The target is pyridoxamine 5'-phosphate oxidase from Campylobacterales.

Target sequence: MMDLKEIAQFLDDNAPAFLATLGTCGNPRVRPIQSPLLVGDKIYFCTANTKGLFKHIKNYNDIEFCSCAKDGTFLRLRANAVFEPNLEVKKMMFKKYPYLVNLYETPQNPKFEVFYLDHLSARMQFMNGEFKLFKA

Starting antibody Fv, with heavy (HC) and light (LC) chains each numbered sequentially: VH: EVQLLESGGGLVQPGGSLRLSCAASGFDFWDDRMTWVRQAPGKGLEWVSSIDEDGDSTYYADSVKGRFTISRDNSKNTLYLQMNSLRAEDTAVYYCAKEQEFGILASTMGLWGRGTLVTVSS VL: DIQMTQSPSSLSASVGDRVTITCRASQSIYASLNWYQQKPGKAPKLLIYARSFLHSGVPSRFSGSGSGTDFTLTISSLQPEDFATYYCQQDLTYYLTFGQGTKLEIK

A model of the two together, with the target as the first chain:
Amino acid sequence: MMDLKEIAQFLDDNAPAFLATLGTCGNPRVRPIQSPLLVGDKIYFCTANTKGLFKHIKNYNDIEFCSCAKDGTFLRLRANAVFEPNLEVKKMMFKKYPYLVNLYETPQNPKFEVFYLDHLSARMQFMNGEFKLFKA
Amino acid sequence: EVQLLESGGGLVQPGGSLRLSCAASGFDFWDDRMTWVRQAPGKGLEWVSSIDEDGDSTYYADSVKGRFTISRDNSKNTLYLQMNSLRAEDTAVYYCAKEQEFGILASTMGLWGRGTLVTVSS
Amino acid sequence: DIQMTQSPSSLSASVGDRVTITCRASQSIYASLNWYQQKPGKAPKLLIYARSFLHSGVPSRFSGSGSGTDFTLTISSLQPEDFATYYCQQDLTYYLTFGQGTKLEIK
């Protein structure tokens, strides 16, 4: 009913999404995230390995996102986040988001990390009660 | 009013011990990394130690490793520094600092306390 | 261990002057450099993060630049409140280091 292109497009159109993680002390933690990048069959995001988000995912990689459109349509994603040492994806991330140059200088910055959504499960919910599903 | 308040400084003899505290006022720690930075009289800033929200991920400067222990009690919004085997060169004002997020991709020490003086002298 | 070396150690300048302070890292730190201002008896205050981004409330006369190992803090037109000590600091990893500081005095 829904494909990865639709998911990626919704994330782009309604940035930022809000990413939930399990804090390393067991508390729920949430923050905005706005770096979706579709490459092949994977949706990638970026962060710095000195941020709490990175530690949360390294400790427990089950995550959830929520993104909401102005008309009340919202998308929920459940996935396992997987960090990947992939320089080509990092370069694509810099191309899509030129502001990364100001923060990291180059994709080779050892602080700069990308992760993809493994075992992705998604639900888009509409105001009229209709919904679309995706399961990887 | 949002502030960090250090306490526990004072005069101690070489080889002695002190415990510093840093309490949040007007906010809760949440998942912020917390840091101790010191400054000897008339000298520059020196990073001492940092601790992540889990209380187990700790980082120390070589100059204090094995002698100082950083800890935190998130339920009390309080950061601690246990200082043992103190030396004259540990004499400094000790600041606590909270990591502050700048957008979703950057963070650094944006909130600092006023400092507490530790004097190690015979 | 990433060593940070500031230059000069001190300088004298007049209100209205353009001032440049440099900071050199012992290895590439990319854009992972912060600048702090400290006045006597006060805690350090963040000025610039990630090489070139101004912290909230910092006047636009302050700017940061550089890359890799060589970084510069510039004050385009000194004001009386700018006389202070300035520190660079790297945060490429969890192990932080500061430069030794640059004291900016009234001429």
């Amino acid at each position: 009913m829904m494909d990865l292109k639709e998911i990626a497009q919704f994330l782009d159109d309604n940035a930022p999404a809000f990413l939930a993680t399990l804090g390393t002390c067991g508390n729920p933690r949430v923050r905005p995230i706005q770096s979706p990048l579709l490459v092949g069959d994977k949706i990638y995001f970026c962060t710095a390995n000195t941020k709490g988000l990175f530690k949360h995912i390294k400790n427990y990689n089950d995550i959830e996102f929520c993104s909401c459109a102005k008309d009340g349509t919202f998308l929920r994603l459940r996935a396992n986040a997987v960090f990947e040492p992939n320089l080509e994806v990092k370069k694509m991330m810099f191309k899509k988001y030129p502001y990364l140059v100001n923060l990291y200088e180059t994709p080779q910055n050892p602080k700069f990390e990308v992760f993809y959504l493994d075992h992705l499960s998604a639900r888009m919910q509409f105001m009229n009660g209709e919904f679309k599903l995706f399961k990887a | 009013e949002v502030q960090l308040l250090e306490s526990g400084g004072g005069l101690v003899q070489p080889g002695g011990s002190l415990r510093l505290s840093c309490a949040a006022s007007g906010f809760d720690f949440w998942d912020d990394r917390m840091t101790w930075v010191r400054q000897a009289p008339g000298k520059g800033l020196e990073w001492v130690s940092s601790i992540d929200e889990d209380g187990d991920s700790t980082y120390y400067a070589d100059s204090v490793k094995g002698r100082f222990t950083i800890s935190r009690d998130n339920s009390k919004n309080t950061l601690y520094l246990q200082m043992n085997s103190l030396r004259a060169e540990d004499t400094a004002v000790y600041y606590c600092a909270k990591e502050q997020e700048f957008g979703i991709l950057a963070s650094t020490m944006g909130l600092w306390g006023r400092g507490t003086l530790v004097t190690v002298s015979s | 261990d990433i060593q940070m070396t500031q230059s000069p150690s001190s300088l004298s300048a007049s209100v209205g002057d353009r001032v440049t302070i440099t900071c050199r890292a012992s290895q590439s730190i990319y854009a992972s450099l912060n600048w702090y201002q400290q006045k006597p008896g006060k805690a350090p205050k963040l000025l610039i993060y990630a090489r070139s981004f101004l912290h909230s409330g910092v006047p636009s006369r302050f700017s940061g630049s550089g890359s890799g190992t060589d970084f510069t803090l510039t004050i385009s037109s000194l004001q009386p409140e700018d006389f202070a000590t300035y520190y660079c600091q790297q945060d490429l990893t969890y192990y932080l280091t500061f430069g030794q500081g640059t004291k900016l005095e009234i001429k």

All structures and binding outcomes here were computed, not measured.

## Round 1

HC I104F/A106G with LC Y30S gave a large predicted loss against the starting design. HC Ile104 had rested against target Pro32, Ile33 and Gln34, and LC Tyr30 against target Gln108, Asn109 and Pro110. The variant could not be placed reliably, so disruption of either patch is only a guess.

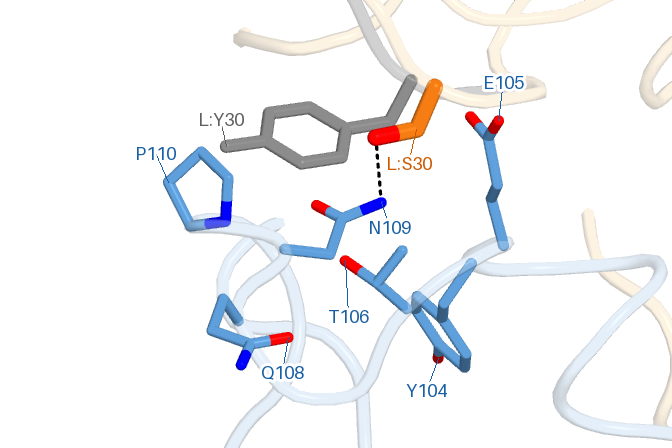
LC Y30S near target Gln108, Asn109 and Pro110, with the old side chain gray, the new one orange and target residues blue. These views use one predicted model apiece and draw its polar contacts as dashes; the text goes by what most predictions agree on, which may be fewer bonds.

## Round 2

HC L105D/A106V, in CDR-H3, was predicted to bind better and became the current lead. HC Leu105 had contacted target Cys46, Tyr99, Leu103 and Tyr104, whereas aspartate kept only Leu103. HC Val106, like the alanine, just grazed the target. These contacts did not explain the gain.

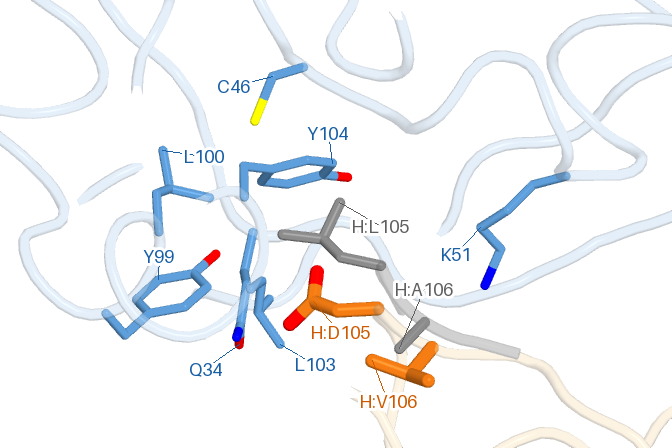
HC L105D/A106V among target Cys46, Lys51, Tyr99, Leu103 and Tyr104.

## Round 3

LC Y30H/Y94G badly underperformed the current lead in silico. Histidine preserved the packing and added a hydrogen bond to target Thr106. Glycine, in CDR-L3, lost a bond to the target's Asn49 backbone and most contact with Thr50, making it the more visible suspect, though neither substitution was isolated.

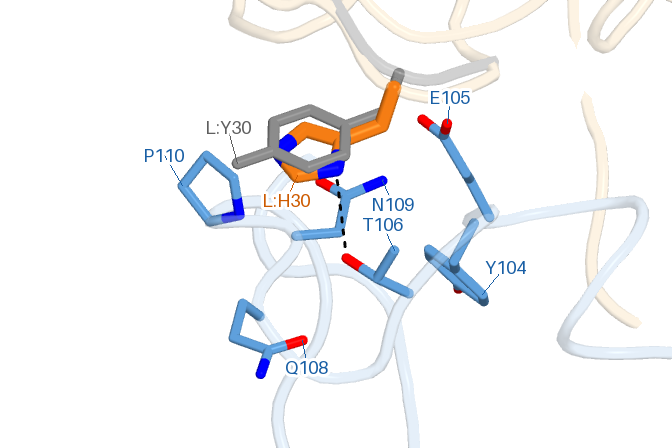
LC Y30H beside target Thr106, Asn109 and Pro110.

## Round 4

The predicted effect of HC Y59I/S107Y with LC S32R was strongly negative. Hydrogen bonds from HC Tyr59 to target Lys55 and from LC Ser32 to target Lys111 disappeared, and arginine may have been repelled by Lys111. New bonds from HC Tyr107 to target Thr50 and Lys51 apparently could not compensate.

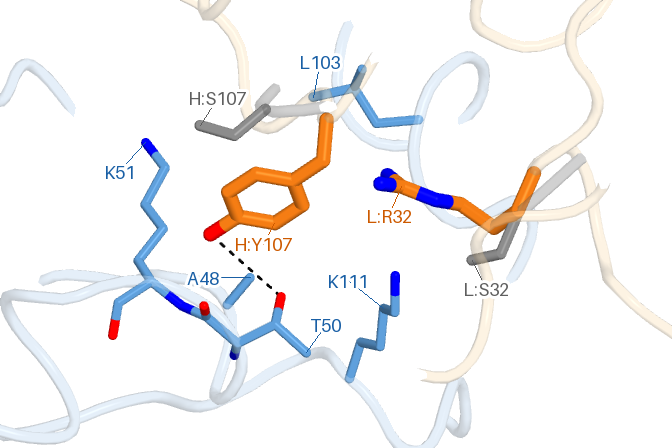
HC S107Y and LC S32R with target Thr50, Lys51 and Lys111.

## Round 5

HC R33N with LC R51Q/L92G was expected to hurt. Each substitution removed something: HC Arg33's bond to the target's Thr50 backbone, LC Arg51's salt bridge with target Glu105, and LC Leu92's nonpolar contact with target Pro110. Their separate costs remained unknown.

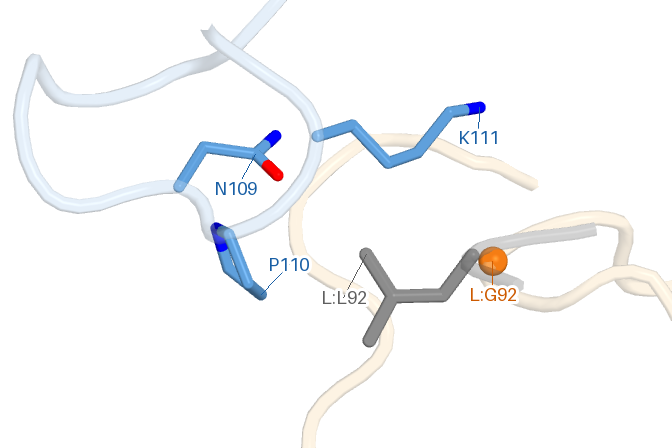
LC L92G near target Asn109, Pro110 and Lys111.

## Round 6

LC Y30F/R51A/F53I was predicted to bind worse. The phenylalanine still lay against target Asn109 and Pro110. In CDR-L2, however, alanine gave up the salt bridge to target Glu105, and isoleucine failed to replace the ring's packing against target Asn102 and Leu103, both plausible causes.

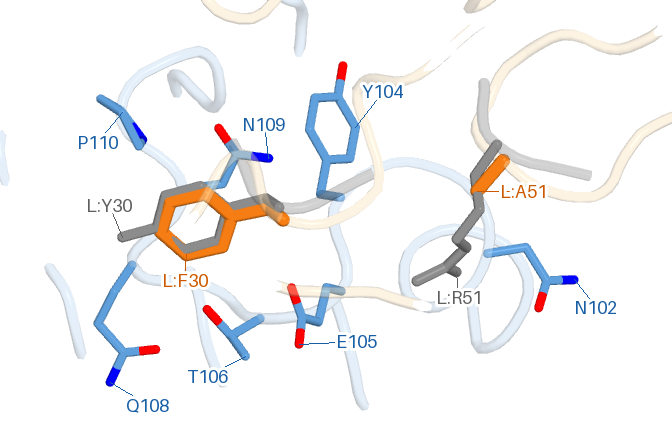
LC Y30F/R51A with target Glu105, Asn109 and Pro110.

## Round 7

HC S57D/E101V with LC A50Q left predicted binding essentially unchanged and was not kept. HC Asp57 formed a salt bridge with target Lys55, LC Gln50 bonded to the target's Leu103 backbone, and HC Val101 made no lasting contact. The new polar pairs may only have repaid the cost of shedding water.

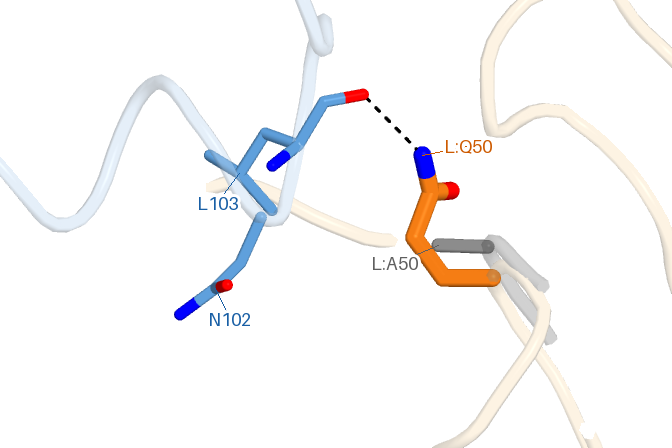
LC A50Q beside target Asn102 and Leu103.

## Round 8

A large predicted loss followed HC S57W with LC L92V/Y94S. Tryptophan traded a hydrogen bond to target Lys55 for packing. The shorter CDR-L3 side chains loosened contact with target Pro110 and Thr50 and lost the Asn49 backbone bond. Together with round 3, this suggested that LC position 94 needed reach.

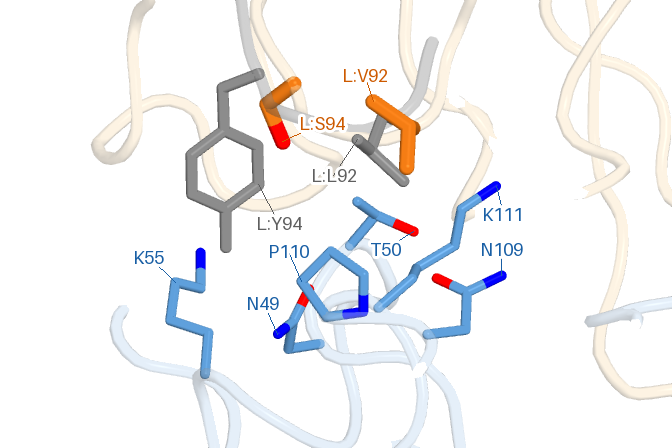
LC L92V/Y94S with target Asn49, Thr50 and Pro110.

## Round 9

HC I104K/S107R with LC Y30D was predicted to bind far worse. No dependable model of the complex emerged. HC Ile104 and LC Tyr30 had each covered a target proline, Pro32 and Pro110 respectively, and charged replacements probably suited those nonpolar rings poorly.

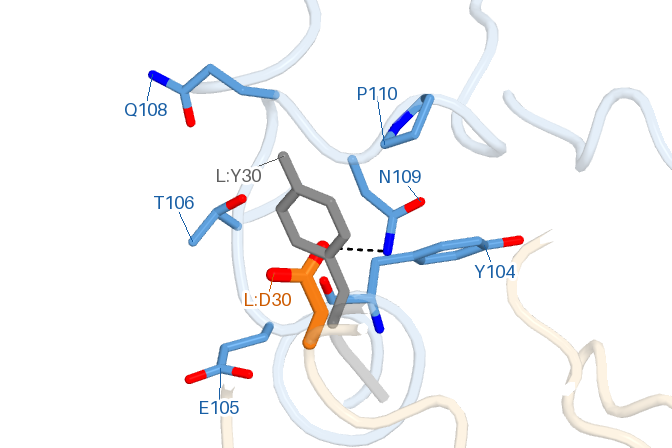
LC Y30D near target Glu105, Asn109 and Pro110.

## Round 10

HC W30F alone was neutral in silico, so the current lead stayed. Either aromatic ring at this CDR-H1 position merely brushed target Arg29, consistent with a minor role in that design.

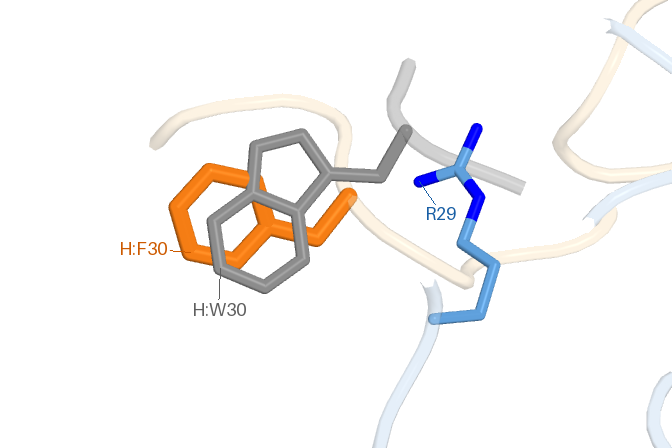
HC W30F next to target Arg29.

## Round 11

HC D28T/W30F with LC A31G produced a predicted gain and was carried forward. LC Gly31 made a backbone hydrogen bond to target Glu105, perhaps because losing the methyl allowed a closer approach. HC Thr28 stayed off the target, while nearby HC Asp31 gained a salt bridge with target Arg29. Since HC W30F alone had been neutral, the other substitutions or the combination probably mattered.

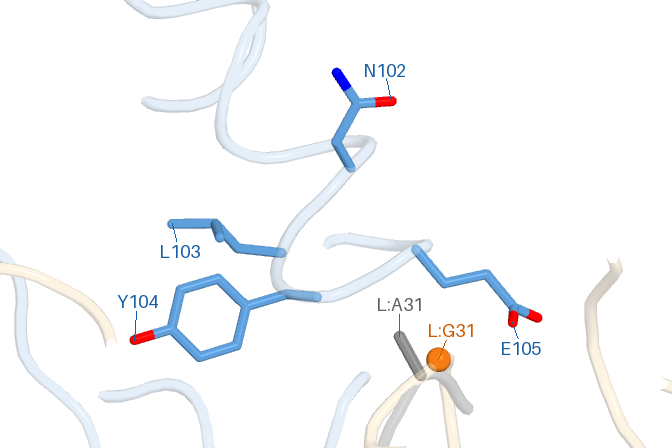
LC A31G beside target Leu103, Tyr104 and Glu105.

## Round 12

HC R33A/M109I with LC Y94R outperformed the current lead in silico and replaced it. LC Arg94 retained tyrosine's contacts with target Asn49 and Thr50, fitting the idea that length mattered there. HC Ala33 lost the bond to target Thr50, and HC Ile109 made no stable contact. Meanwhile, HC Phe30 settled against target Cys25, Asn27 and Arg29, so the benefit may have been indirect.

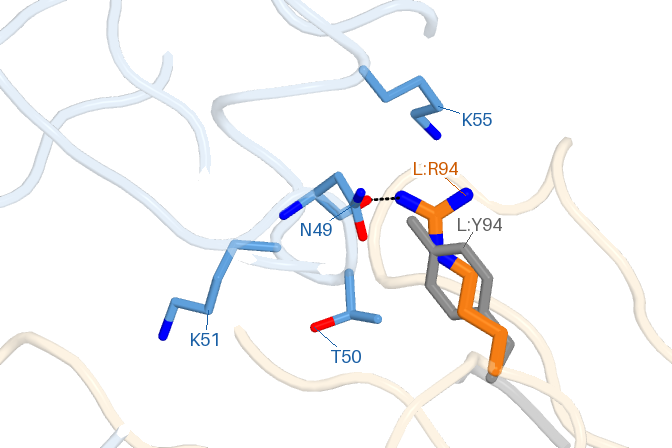
LC Y94R with target Asn49 and Thr50.

## Round 13

HC F30L/V106Y made little predicted difference and was dropped. Leucine kept the backbone bond to target Arg29 but lost the ring's packing, while tyrosine contacted target Leu103 as valine had. Gains elsewhere, including HC Ile104 against target Pro16, may have balanced the loss.

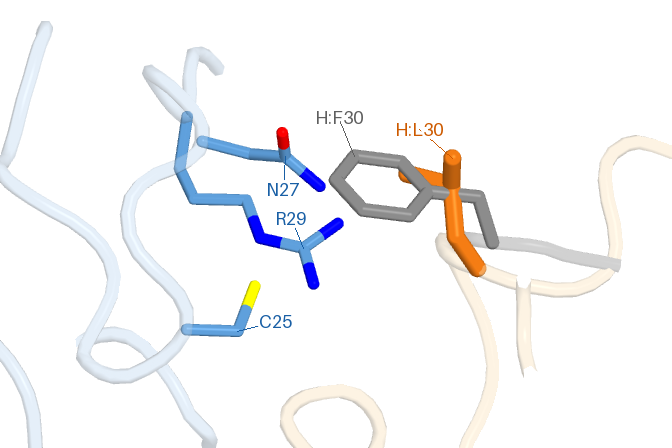
HC F30L near target Cys25, Asn27 and Arg29.

## Round 14

The predicted effect of HC D52E/E53L with LC A50T was negative. In CDR-H2, HC Glu52 kept its charge yet lost the salt bridge to target Lys55, and HC Leu53 largely let go of target Arg29. New packing between LC Thr50 and target Leu103 seemingly fell short of offsetting this.

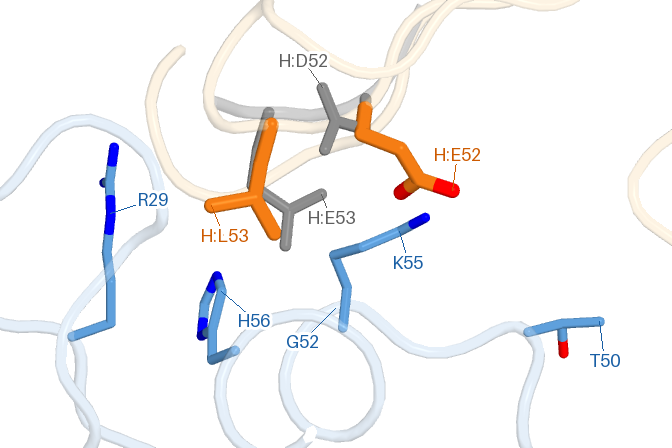
HC D52E/E53L with target Arg29, Thr50, Lys55 and His56.

## Round 15

HC S57K with LC Y30Q was expected to hurt considerably. Glutamine bonded to target Thr106 and Asn109 but no longer covered Pro110, while lysine placed a like charge near target Lys55. Either could have contributed.

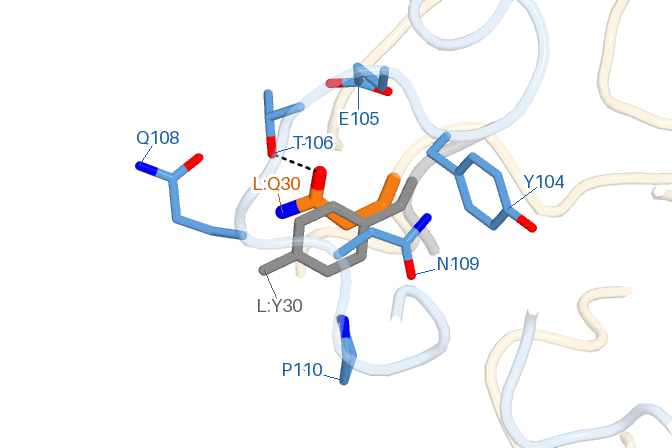
LC Y30Q beside target Thr106, Asn109 and Pro110.

## Round 16

HC D52L alone was predicted to bind better and was kept. Leucine replaced a salt bridge to target Lys55 with packing, presumably along the lysine's hydrocarbon stem. HC Asp54 and HC Asp56 also lost their bridges to that lysine, while HC Tyr59 regained its hydrogen bond to it. Nonpolar contact may have suited this spot better than a crowd of acids.

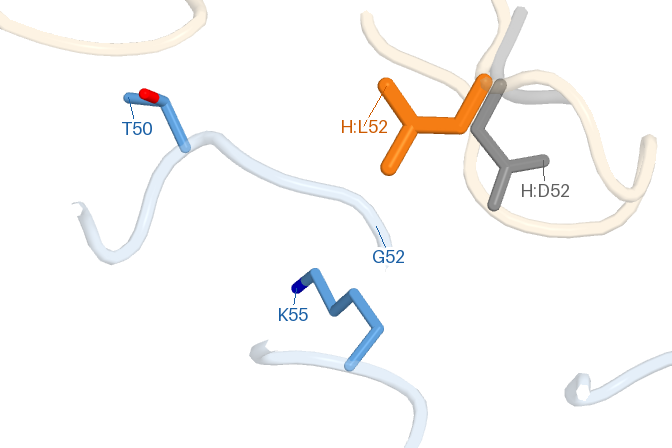
HC D52L with target Thr50, Gly52 and Lys55.

## What the target favored

The best design came from round 16 and was predicted to bind far better than the start. It carried HC D28T/W30F/R33A/D52L/L105D/A106V/M109I and LC A31G/Y94R.

Final sequence: VH: EVQLLESGGGLVQPGGSLRLSCAASGFTFFDDAMTWVRQAPGKGLEWVSSILEDGDSTYYADSVKGRFTISRDNSKNTLYLQMNSLRAEDTAVYYCAKEQEFGIDVSTIGLWGRGTLVTVSS VL: DIQMTQSPSSLSASVGDRVTITCRASQSIYGSLNWYQQKPGKAPKLLIYARSFLHSGVPSRFSGSGSGTDFTLTISSLQPEDFATYYCQQDLTRYLTFGQGTKLEIK

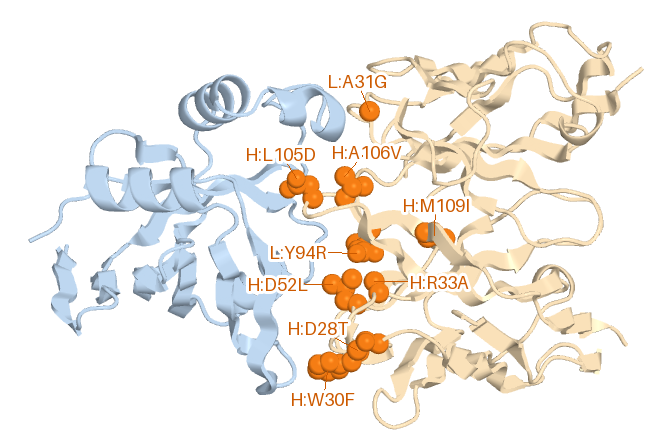
The final complex, with the target pale blue, the binder pale orange and side chains that differ from the start as orange spheres.

On the heavy chain, the predictions favored leucine at HC 52 and a hydrogen-bonding tyrosine at HC 59 around target Lys55, with acids at HC 31 and 54 facing target Arg29. Nonpolar HC Ile104 covered target Pro16 and Pro32, and HC Asp105 ended up bonded to target Gln34.

On the light chain, they favored tyrosine at LC 30 and leucine at LC 92 against target Pro110, plus glycine at LC 31 and arginine at LC 51 for target Glu105. A small polar residue at LC 32 met target Lys111, an aromatic at LC 53 met target Asn102, and a long hydrogen-bonding side chain at LC 94 reached target Thr50.

The predictions disfavored replacing LC Tyr30, LC Arg51 or HC Ile104, shortening LC 92 or 94, and adding positive charge at LC 32 or HC 57. Those warnings all rested on combined substitutions, and HC D52L was the only predicted gain isolated to one position.